# Shaping a minibinder against a Bacillota transcriptional regulator

The starting design is a 66-residue minibinder with three helices, laid against a mostly helical surface of a transcriptional regulator from Bacillota.

Target sequence: MDTTRRLPDGELAVMQALWDLEPPVTSGELQQQLKESHPMALTTLLTVLTRLADKEFVKIEKEGRSSRYFPLITRESYLAGQSRRFLDQLCGGSLSAFAAALCDSGLTREELDELRDLLERGTL

Starting design: QESSEEIKEKIKKYLEKAEKKIKTFKKGIAGFYEKLYSLVKKIVKKIKDPELALKIAEKFVDFLFN

Here is the predicted structure of the unmutated complex.
């Protein structure tokens, strides 16, 4: 399971709907939740849910002819992975190394310290 | 060779692209991306090397889209 992966927009929209509902969740409830923000046909929604299950973001439980859906990754865990991806892509994996590289770019020491404090507080 | 003003205009366009993408995020996660955008804007405005500032703006857009 790779929580640092960015989800495509449709998959993320489904996860956001799932995180806003109380599990177990039905596909009908998901479709209704998505209706205004990211409407999609039921067949499309089911395909996206299968992709999310393959990525281990969603657990699918069969209940007769229907299925119940559960998030395996919380919203908070997903965003923590996005913070890590941000650090890796923009900061080279280290706030201290990023701040040191910026020192030669003309930021003052006070500005670099403020930046380091903001990034290290976990508000990312 | 680009002038400082041409690079600043490119940075502005990258930041506008980032802002538009962030507006597509729903309330449950939008705050996270808005904080990242605010941070990137601070960094880009403070950096004296315009090519480094441009690179950072490009990387942020890439982060949002890829």
């Amino acid at each position: 399971m790779d929580t640092t992966r960015r989800l495509p927009d449709g998959e993320l929209a489904v996860m956001q709907a799932l995180w806003d509902l109380e599990p177990p969740v039905t596909s009908g409830e998901l479709q209704q939740q998505l209706k205004e923000s990211h409407p999609m046909a039921l067949t499309t929604l089911l395909t996206v849910l299968t992709r999310l299950a393959d990525k281990e973001f969603v657990k699918i439980e069969k209940e007769g002819r229907s299925s119940r859906y559960f998030p395996l990754i919380t919203r908070e865990s997903y965003l923590a992975g996005q913070s890590r991806r941000f650090l890796d892509q923009l900061c080279g994996g280290s706030l201290s190394a990023f701040a040191a590289a910026l020192c030669d770019s003309g930021l003052t020491r006070e500005e670099l310290d403020e930046l380091r404090d903001l990034l290290e507080r976990g508000t990312l | 060779q680009e002038s400082s003003e041409e690079i600043k205009e490119k940075i502005k366009k990258y930041l506008e692209k980032a802002e538009k993408k962030i507006k597509t995020f729903k309330k449950g996660i939008a705050g996270f991306y808005e904080k990242l955008y605010s941070l990137v804007k601070k960094i880009v405005k403070k950096i004296k090397d315009p090519e480094l500032a441009l690179k950072i703006a490009e990387k942020f857009v890439d982060f949002l889209f890829n």

The binder's first loop places Phe25 and Ile29 against the target's Leu12. Its second and third helices cover a hydrophobic stretch that includes target Leu79, Phe86, Leu90, Phe98 and Leu115, with salt bridges at the margins. Nothing here has been measured: every structure and every effect is a prediction.

Each trial makes substitutions in the template, meaning the best design up to that point.

## I29E, L52M and F63V

The binder bearing I29E, L52M and F63V is predicted to underperform the template badly. No reliable complex emerges. In the template, binder Ile29 touches target Leu12, Gln16, Arg75 and Leu79, while Phe63 lies against target Arg85, Phe86, Gln89 and Leu90. A charge at the first site or a smaller side chain at the second could each be costly. Binder Leu52 makes only glancing contact.

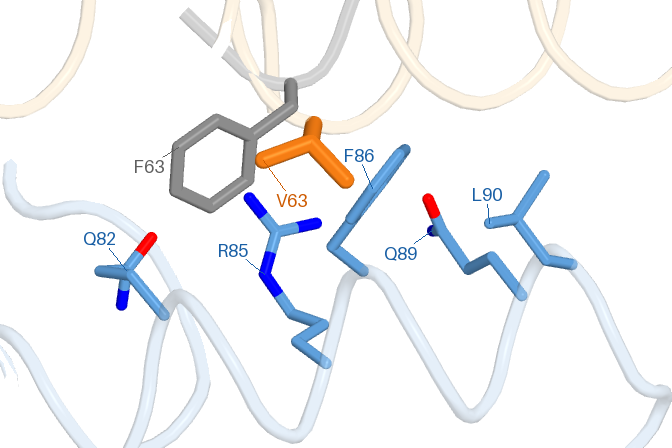
F63V near target Arg85, Phe86, Gln89 and Leu90, with the old side chain gray, the new one orange and target residues blue. In every panel, a dashed line is a polar contact in that particular model; the text goes by what most predictions agree on, which may be fewer bonds.

## F32Y, I43Q and D49N

F32Y, I43Q and D49N yield a binder expected to grip far less firmly than the template. The new Tyr32 hydrogen-bonds to target Ser83, but Gln43 gives up isoleucine's contacts with target Phe98 and Leu115, turning toward Leu102 and Leu107. Asn49 makes no lasting contact. Polar groups may be poorly tolerated in this greasy stretch, even with added hydrogen bonds.

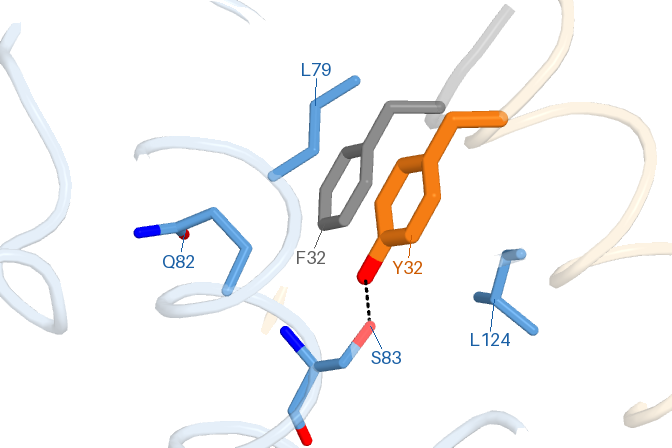
F32Y among target Leu79, Gln82, Ser83 and Leu124.

## K42F

Set the K42F variant against the template, and the variant is predicted to bind tighter. On the binder's second helix, Lys42 trades a salt bridge with target Glu114 for a ring resting against Glu111. An exposed ion pair often contributes little, so covering the glutamate's aliphatic stem may be worth more. K42F joins the template.

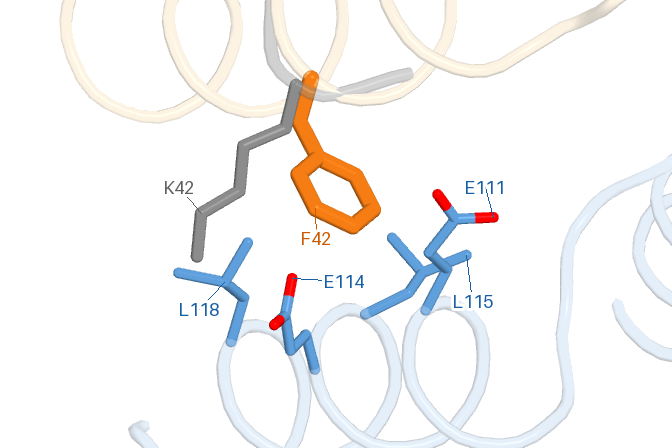
K42F beside target Glu111, Glu114 and Leu115.

## L36A, L52F and K59R

L36A, L52F and K59R make predicted binding stronger. Where the binder's Leu52 only grazed the target, Phe52 reaches target Phe98, Ala101 and Leu102, apparently filling unused hydrophobic space. Arg59 keeps lysine's contact with target Leu90, hydrogen-bonds to its backbone and adds Gln89. Ala36 still touches target Phe86, releasing Leu124 to binder Lys35. The credit cannot be divided, and all three carry forward.

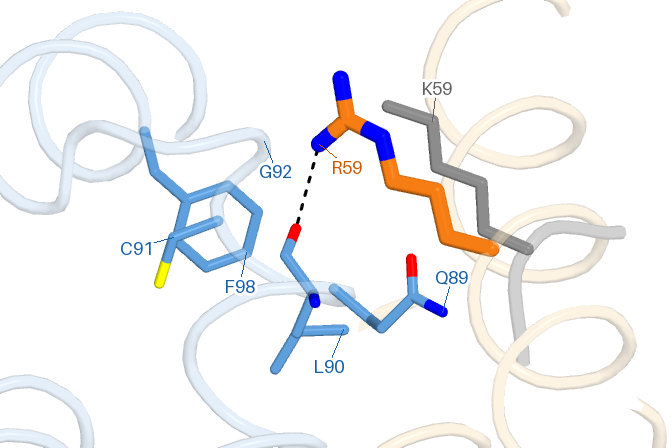
K59R near target Gln89, Leu90 and Gly92.

## L39K, K48L and R59T

With L39K, K48L and R59T, computed binding goes down sharply. Lys39 abandons leucine's contacts with target Phe86 and Leu115 for Leu118, and Thr59 loses both the packing and the hydrogen bond at target Leu90. Leu48 keeps its backbone hydrogen bond with target Ser105, so the first two are the likelier causes.

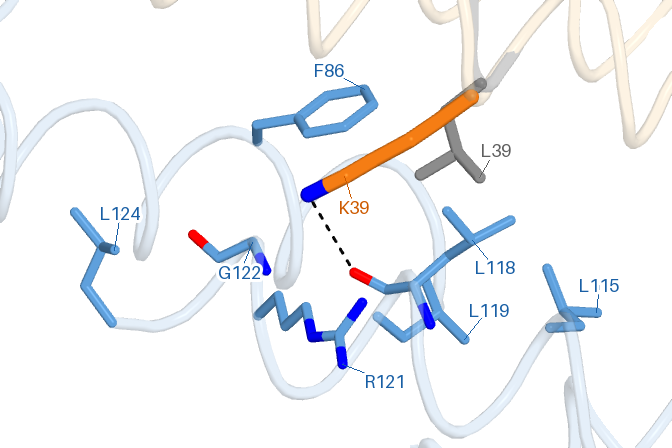
L39K near target Phe86, Leu115 and Leu118.

## G28P

Adding G28P to the binder should make binding little different. Proline in the first loop rests against target Arg75, which glycine only brushed, while binder Lys26 loses touch with target Gln16. These may offset each other. The template keeps glycine.

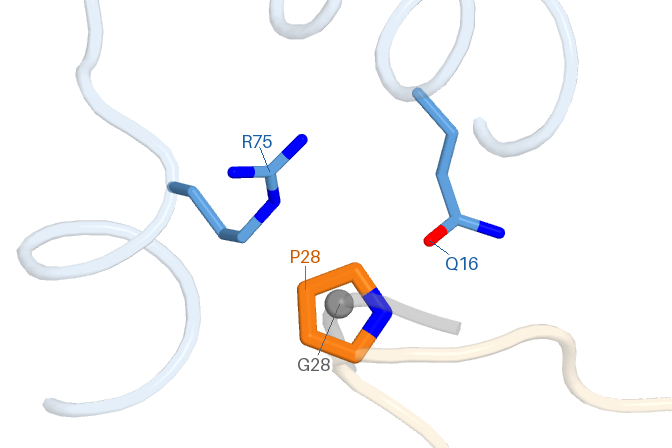
G28P beside target Gln16 and Arg75.

## A36N, F63A and L64F

The binder bearing A36N, F63A and L64F falls far below the template in the prediction. It cannot be placed reliably on the target. Alanine removes the ring lying against target Arg85, Phe86 and Gln89, and Asn36 would bring a polar group up to Phe86. Phe64 enlarges a residue that only skimmed target Arg6. Any of these could contribute.

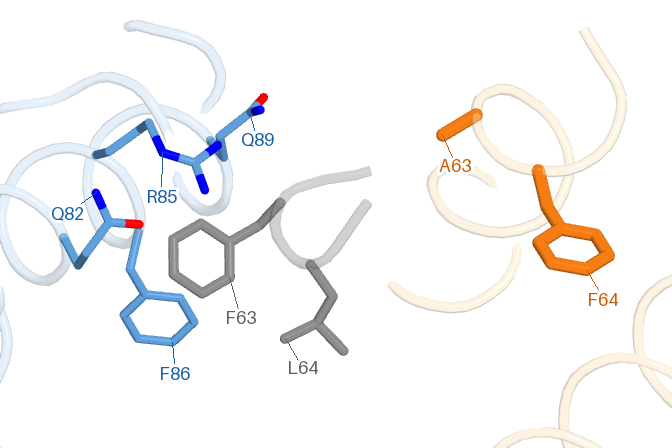
F63A and L64F, overlaid on the earlier design's pose, near target Arg85, Phe86 and Gln89.

## K46R

K46R yields a binder modelled to grip about as firmly as the template. Arginine keeps the contacts with target Leu107 and Glu111, though without lysine's salt bridge, and binder Phe42 picks up target Glu114. Either long, basic side chain seems to serve. Lys46 stays.

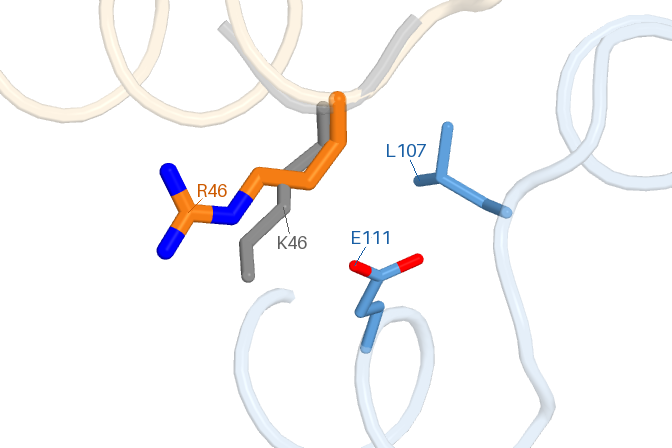
K46R beside target Leu107 and Glu111.

## G28A, F63N and N66D

Against the template, the variant with G28A, F63N and N66D is predicted to bind much more weakly. Ala28 touches target Arg75, Asn63 hydrogen-bonds to Gln89, and Asp66 forms a salt bridge with Arg85. However, position 63 now packs against target Phe86 alone, the binder moves, and its Ile29, Lys35 and Ile47 all shed contacts. The polar gains apparently cannot replace the lost packing.

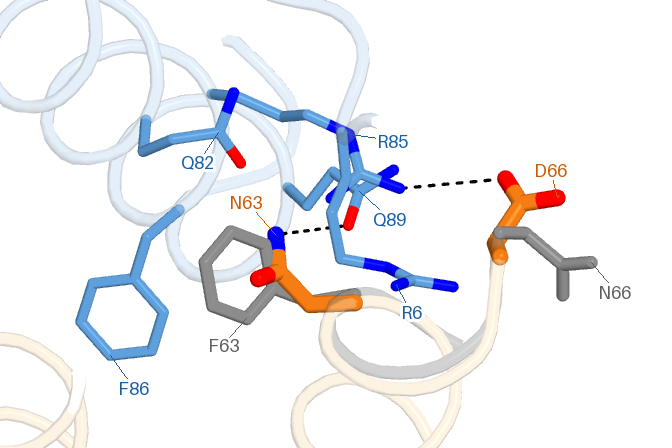
F63N and N66D near target Arg6, Arg85, Phe86 and Gln89.

## S4D, K17I and I43L

S4D, K17I and I43L strengthen computed binding. Leu43 meets target Leu90 where isoleucine met Leu115, and binder Arg59 gains target Gly92. Positions 4 and 17, on the binder's first helix, stay clear of the target. A better fit at 43 is plausible, but so are effects on the binder's own fold. All three enter the template.

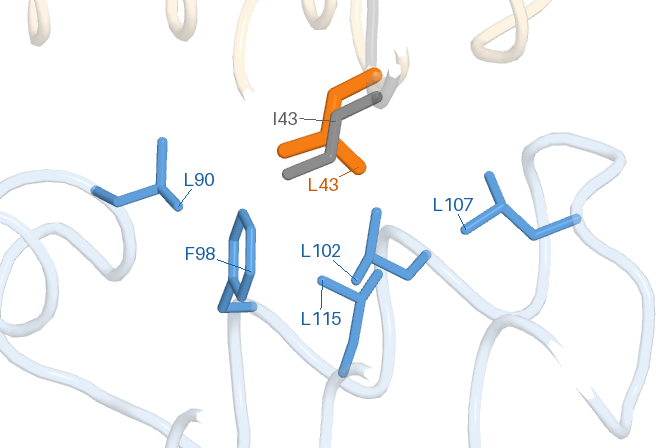
I43L among target Leu90, Phe98 and Leu115.

## V40E

With V40E, predicted binding drops steeply. The model finds no dependable arrangement for the complex. Binder Val40 sits against target Phe86, and burying a carboxylate beside that ring would probably cost it its water without supplying a partner charge.

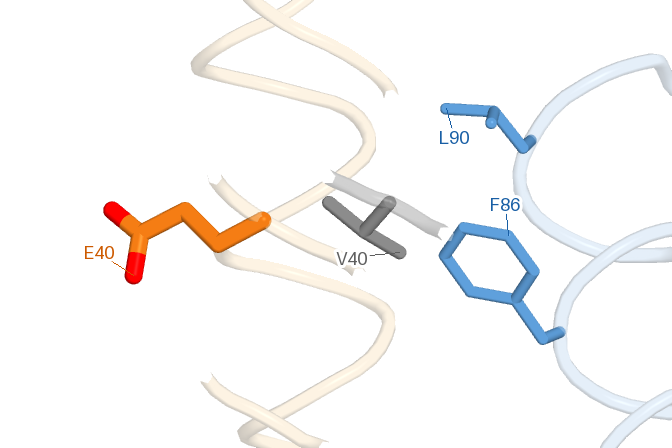
V40E beside target Phe86 and Leu90.

## Y33W, K35E and F63W

Adding Y33W, K35E and F63W should make binding far weaker. The variant has no trustworthy placement. Glu35 cannot donate the hydrogen bond that lysine gives the backbone of target Leu124, and Trp63 may be too bulky beside target Phe86. Trp33 replaces a tyrosine that only brushed the target. Their separate effects are unknown.

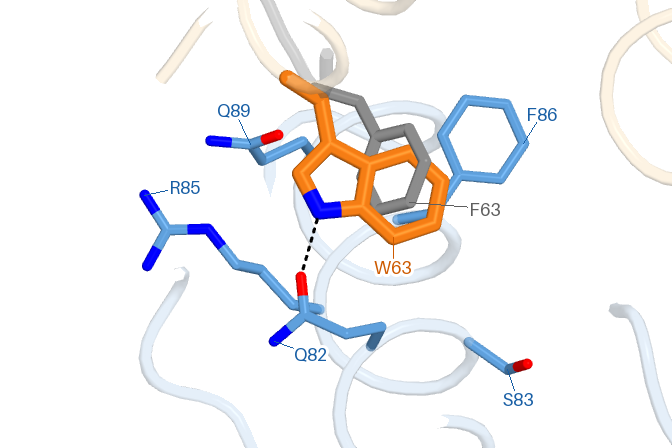
F63W near target Arg85, Phe86 and Gln89.

## K46R, K48R and K55Q

The binder bearing K46R, K48R and K55Q is expected to perform much like the template. Arg46 preserves the contact with target Leu107 and, this time, the salt bridge to Glu111. Arg48 exchanges packing against target Ser105 and Gly106 for a backbone hydrogen bond with Ser105, while position 55 stays out of the interface. None is kept.

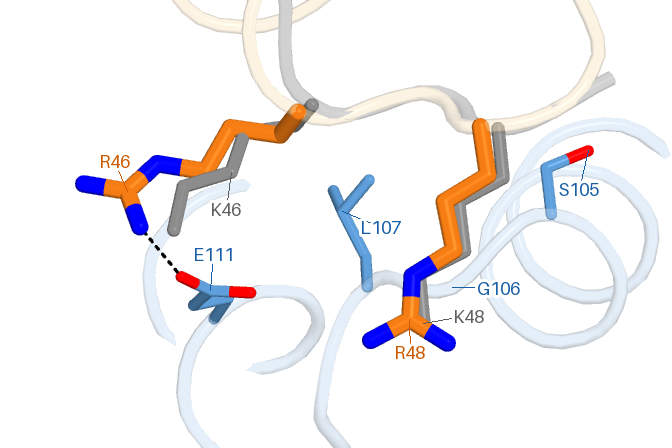
K46R and K48R near target Ser105, Gly106, Leu107 and Glu111.

## L64W

L64W yields a binder predicted to hold the target far less firmly than the template does. The backbone of Trp64 gains a hydrogen bond to target Arg6, but binder Phe65 loses its own, and binder Ile29 parts from target Arg75. The bulky ring may disturb how the binder sits, though these small changes hardly explain so large a loss.

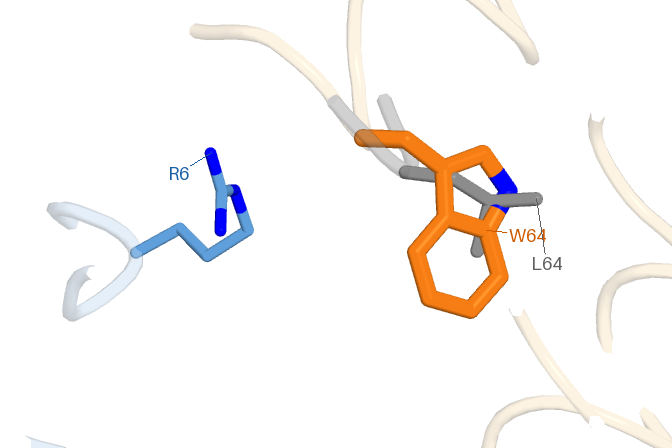
L64W beside target Arg6.

## Y33S, A36Y and K48G

Compared with the template, the variant with Y33S, A36Y and K48G is modelled to bind much more weakly. No convincing complex forms. Tyr36 may crowd target Phe86, Gly48 removes the side chain lying against target Ser105 and Gly106, and Ser33 strips a ring from the interface's edge. The trial cannot separate them.

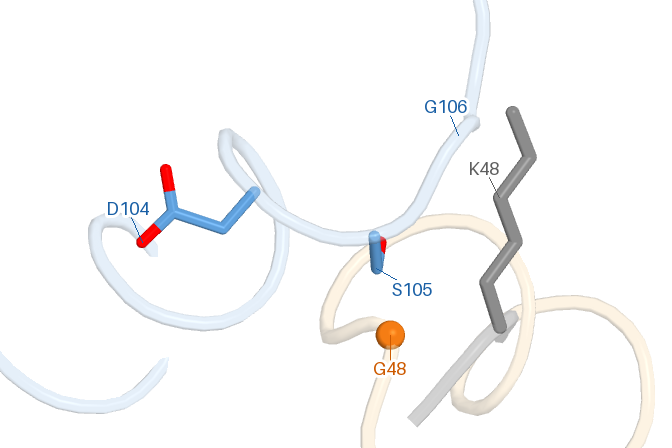
K48G, overlaid on the earlier design's pose, near target Ser105 and Gly106.

## I47L, D62P and F63L

I47L, D62P and F63L make predicted binding far weaker. The binder's position is left uncertain. Proline at 62 probably disrupts the third helix, just where Leu63 removes the ring facing target Phe86. Leu47 also reshapes a side chain that rested against target Leu102 and Ser105.

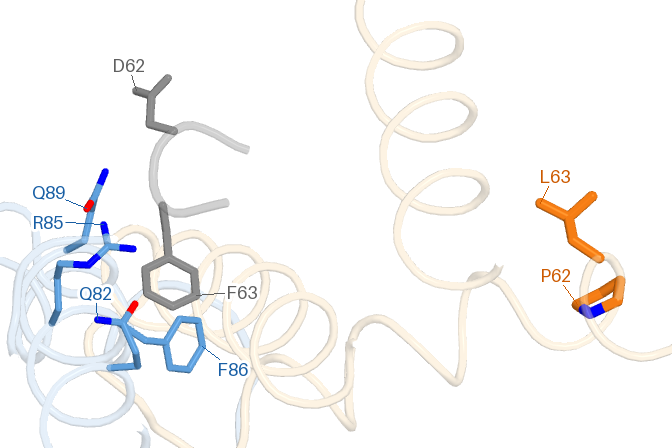
F63L and D62P, overlaid on the earlier design's pose, near target Arg85, Phe86 and Gln89.

## D62E

With D62E, computed binding essentially stays put. Both acids merely graze target Gln89, and the extra methylene finds nothing new. The template retains Asp62.

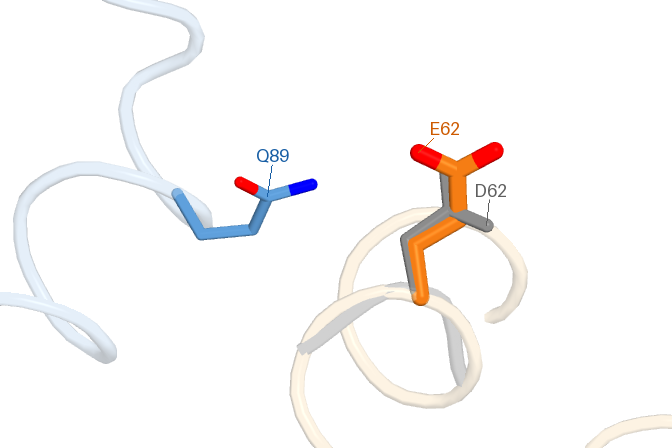
D62E beside target Gln89.

## F32Y, F42K and F52N

Adding F32Y, F42K and F52N should weaken binding greatly. Tyr32 again hydrogen-bonds to target Ser83, and Lys42 forms salt bridges with Glu111 and Glu114. But Asn52 lets go of target Phe98, Ala101 and Leu102, and binder Leu39, Leu43 and Arg59 lose contacts too. Returning to lysine reverses an earlier gain, and the vacated hydrophobic patch probably adds to the cost.

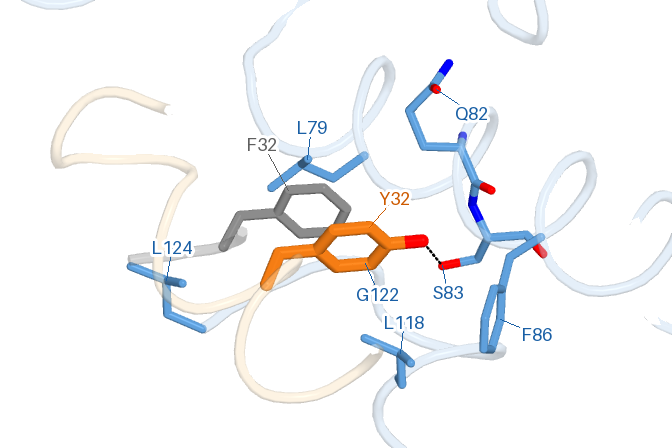
F32Y near target Leu79, Ser83, Leu118 and Leu124.

## N66L

The binder bearing N66L is predicted to perform about like the template. Either side chain at the binder's C-terminus only skims target Arg6 and Arg85, so leucine has little to bury. Asn66 remains.

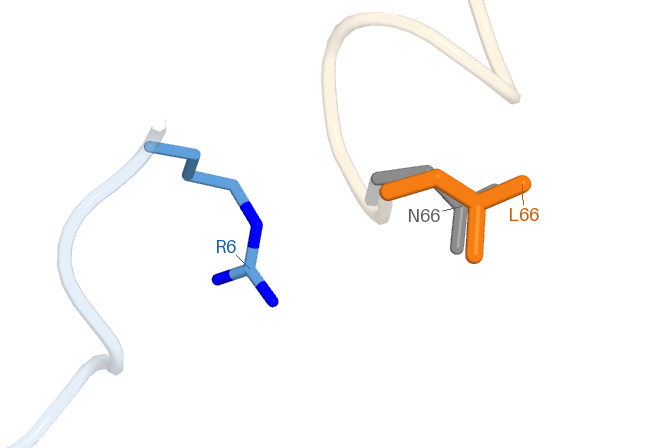
N66L near target Arg6.

## The resulting design and what the target wants

The best design carries S4D, K17I, L36A, K42F, I43L, L52F and K59R. Its interface is modelled with confidence, and it is predicted to bind far better than the starting design.

Best design: QESDEEIKEKIKKYLEIAEKKIKTFKKGIAGFYEKAYSLVKFLVKKIKDPEFALKIAERFVDFLFN

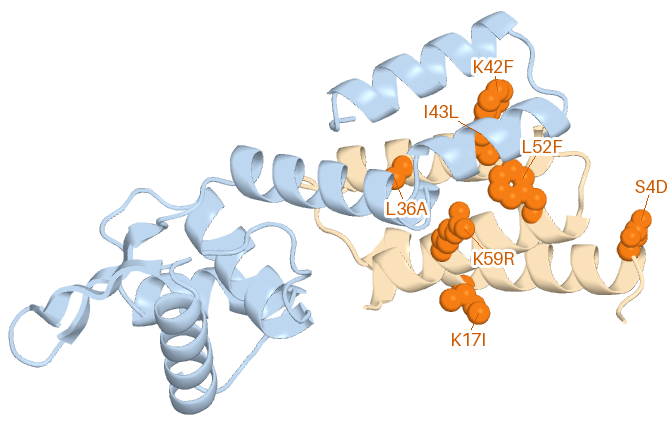
The whole final complex, with the target pale blue, the binder pale orange and the side chains that differ from the start as orange spheres.

The predictions favor continuous hydrophobic cover over target Phe86, Leu90 and Phe98, supplied by binder Ala36, Leu39, Val40, Leu43, Ile56, Phe60 and Phe63. Binder Ile29 and Phe32 extend it to target Leu12 and Leu79, and Phe52 to Ala101 and Leu102. Every variant replacing Phe63 or Phe32 fares much worse, although always alongside other substitutions.

At the margins, they favor phenylalanine over lysine at binder position 42, lysine or arginine at 46 facing target Glu111, and arginine at 59 reaching the backbone of target Leu90. Binder positions 28, 62 and 66 tolerate proline, glutamate and leucine respectively, without gain.

The clearest things to avoid are a negative charge at binder position 40 and tryptophan at 64. Combined substitutions also caution against polar side chains at 29, 36, 39, 43 and 52, tyrosine at 36, and proline in the third helix. On this target, the predictions do not reward hydrogen bonds or salt bridges gained at the expense of hydrophobic packing.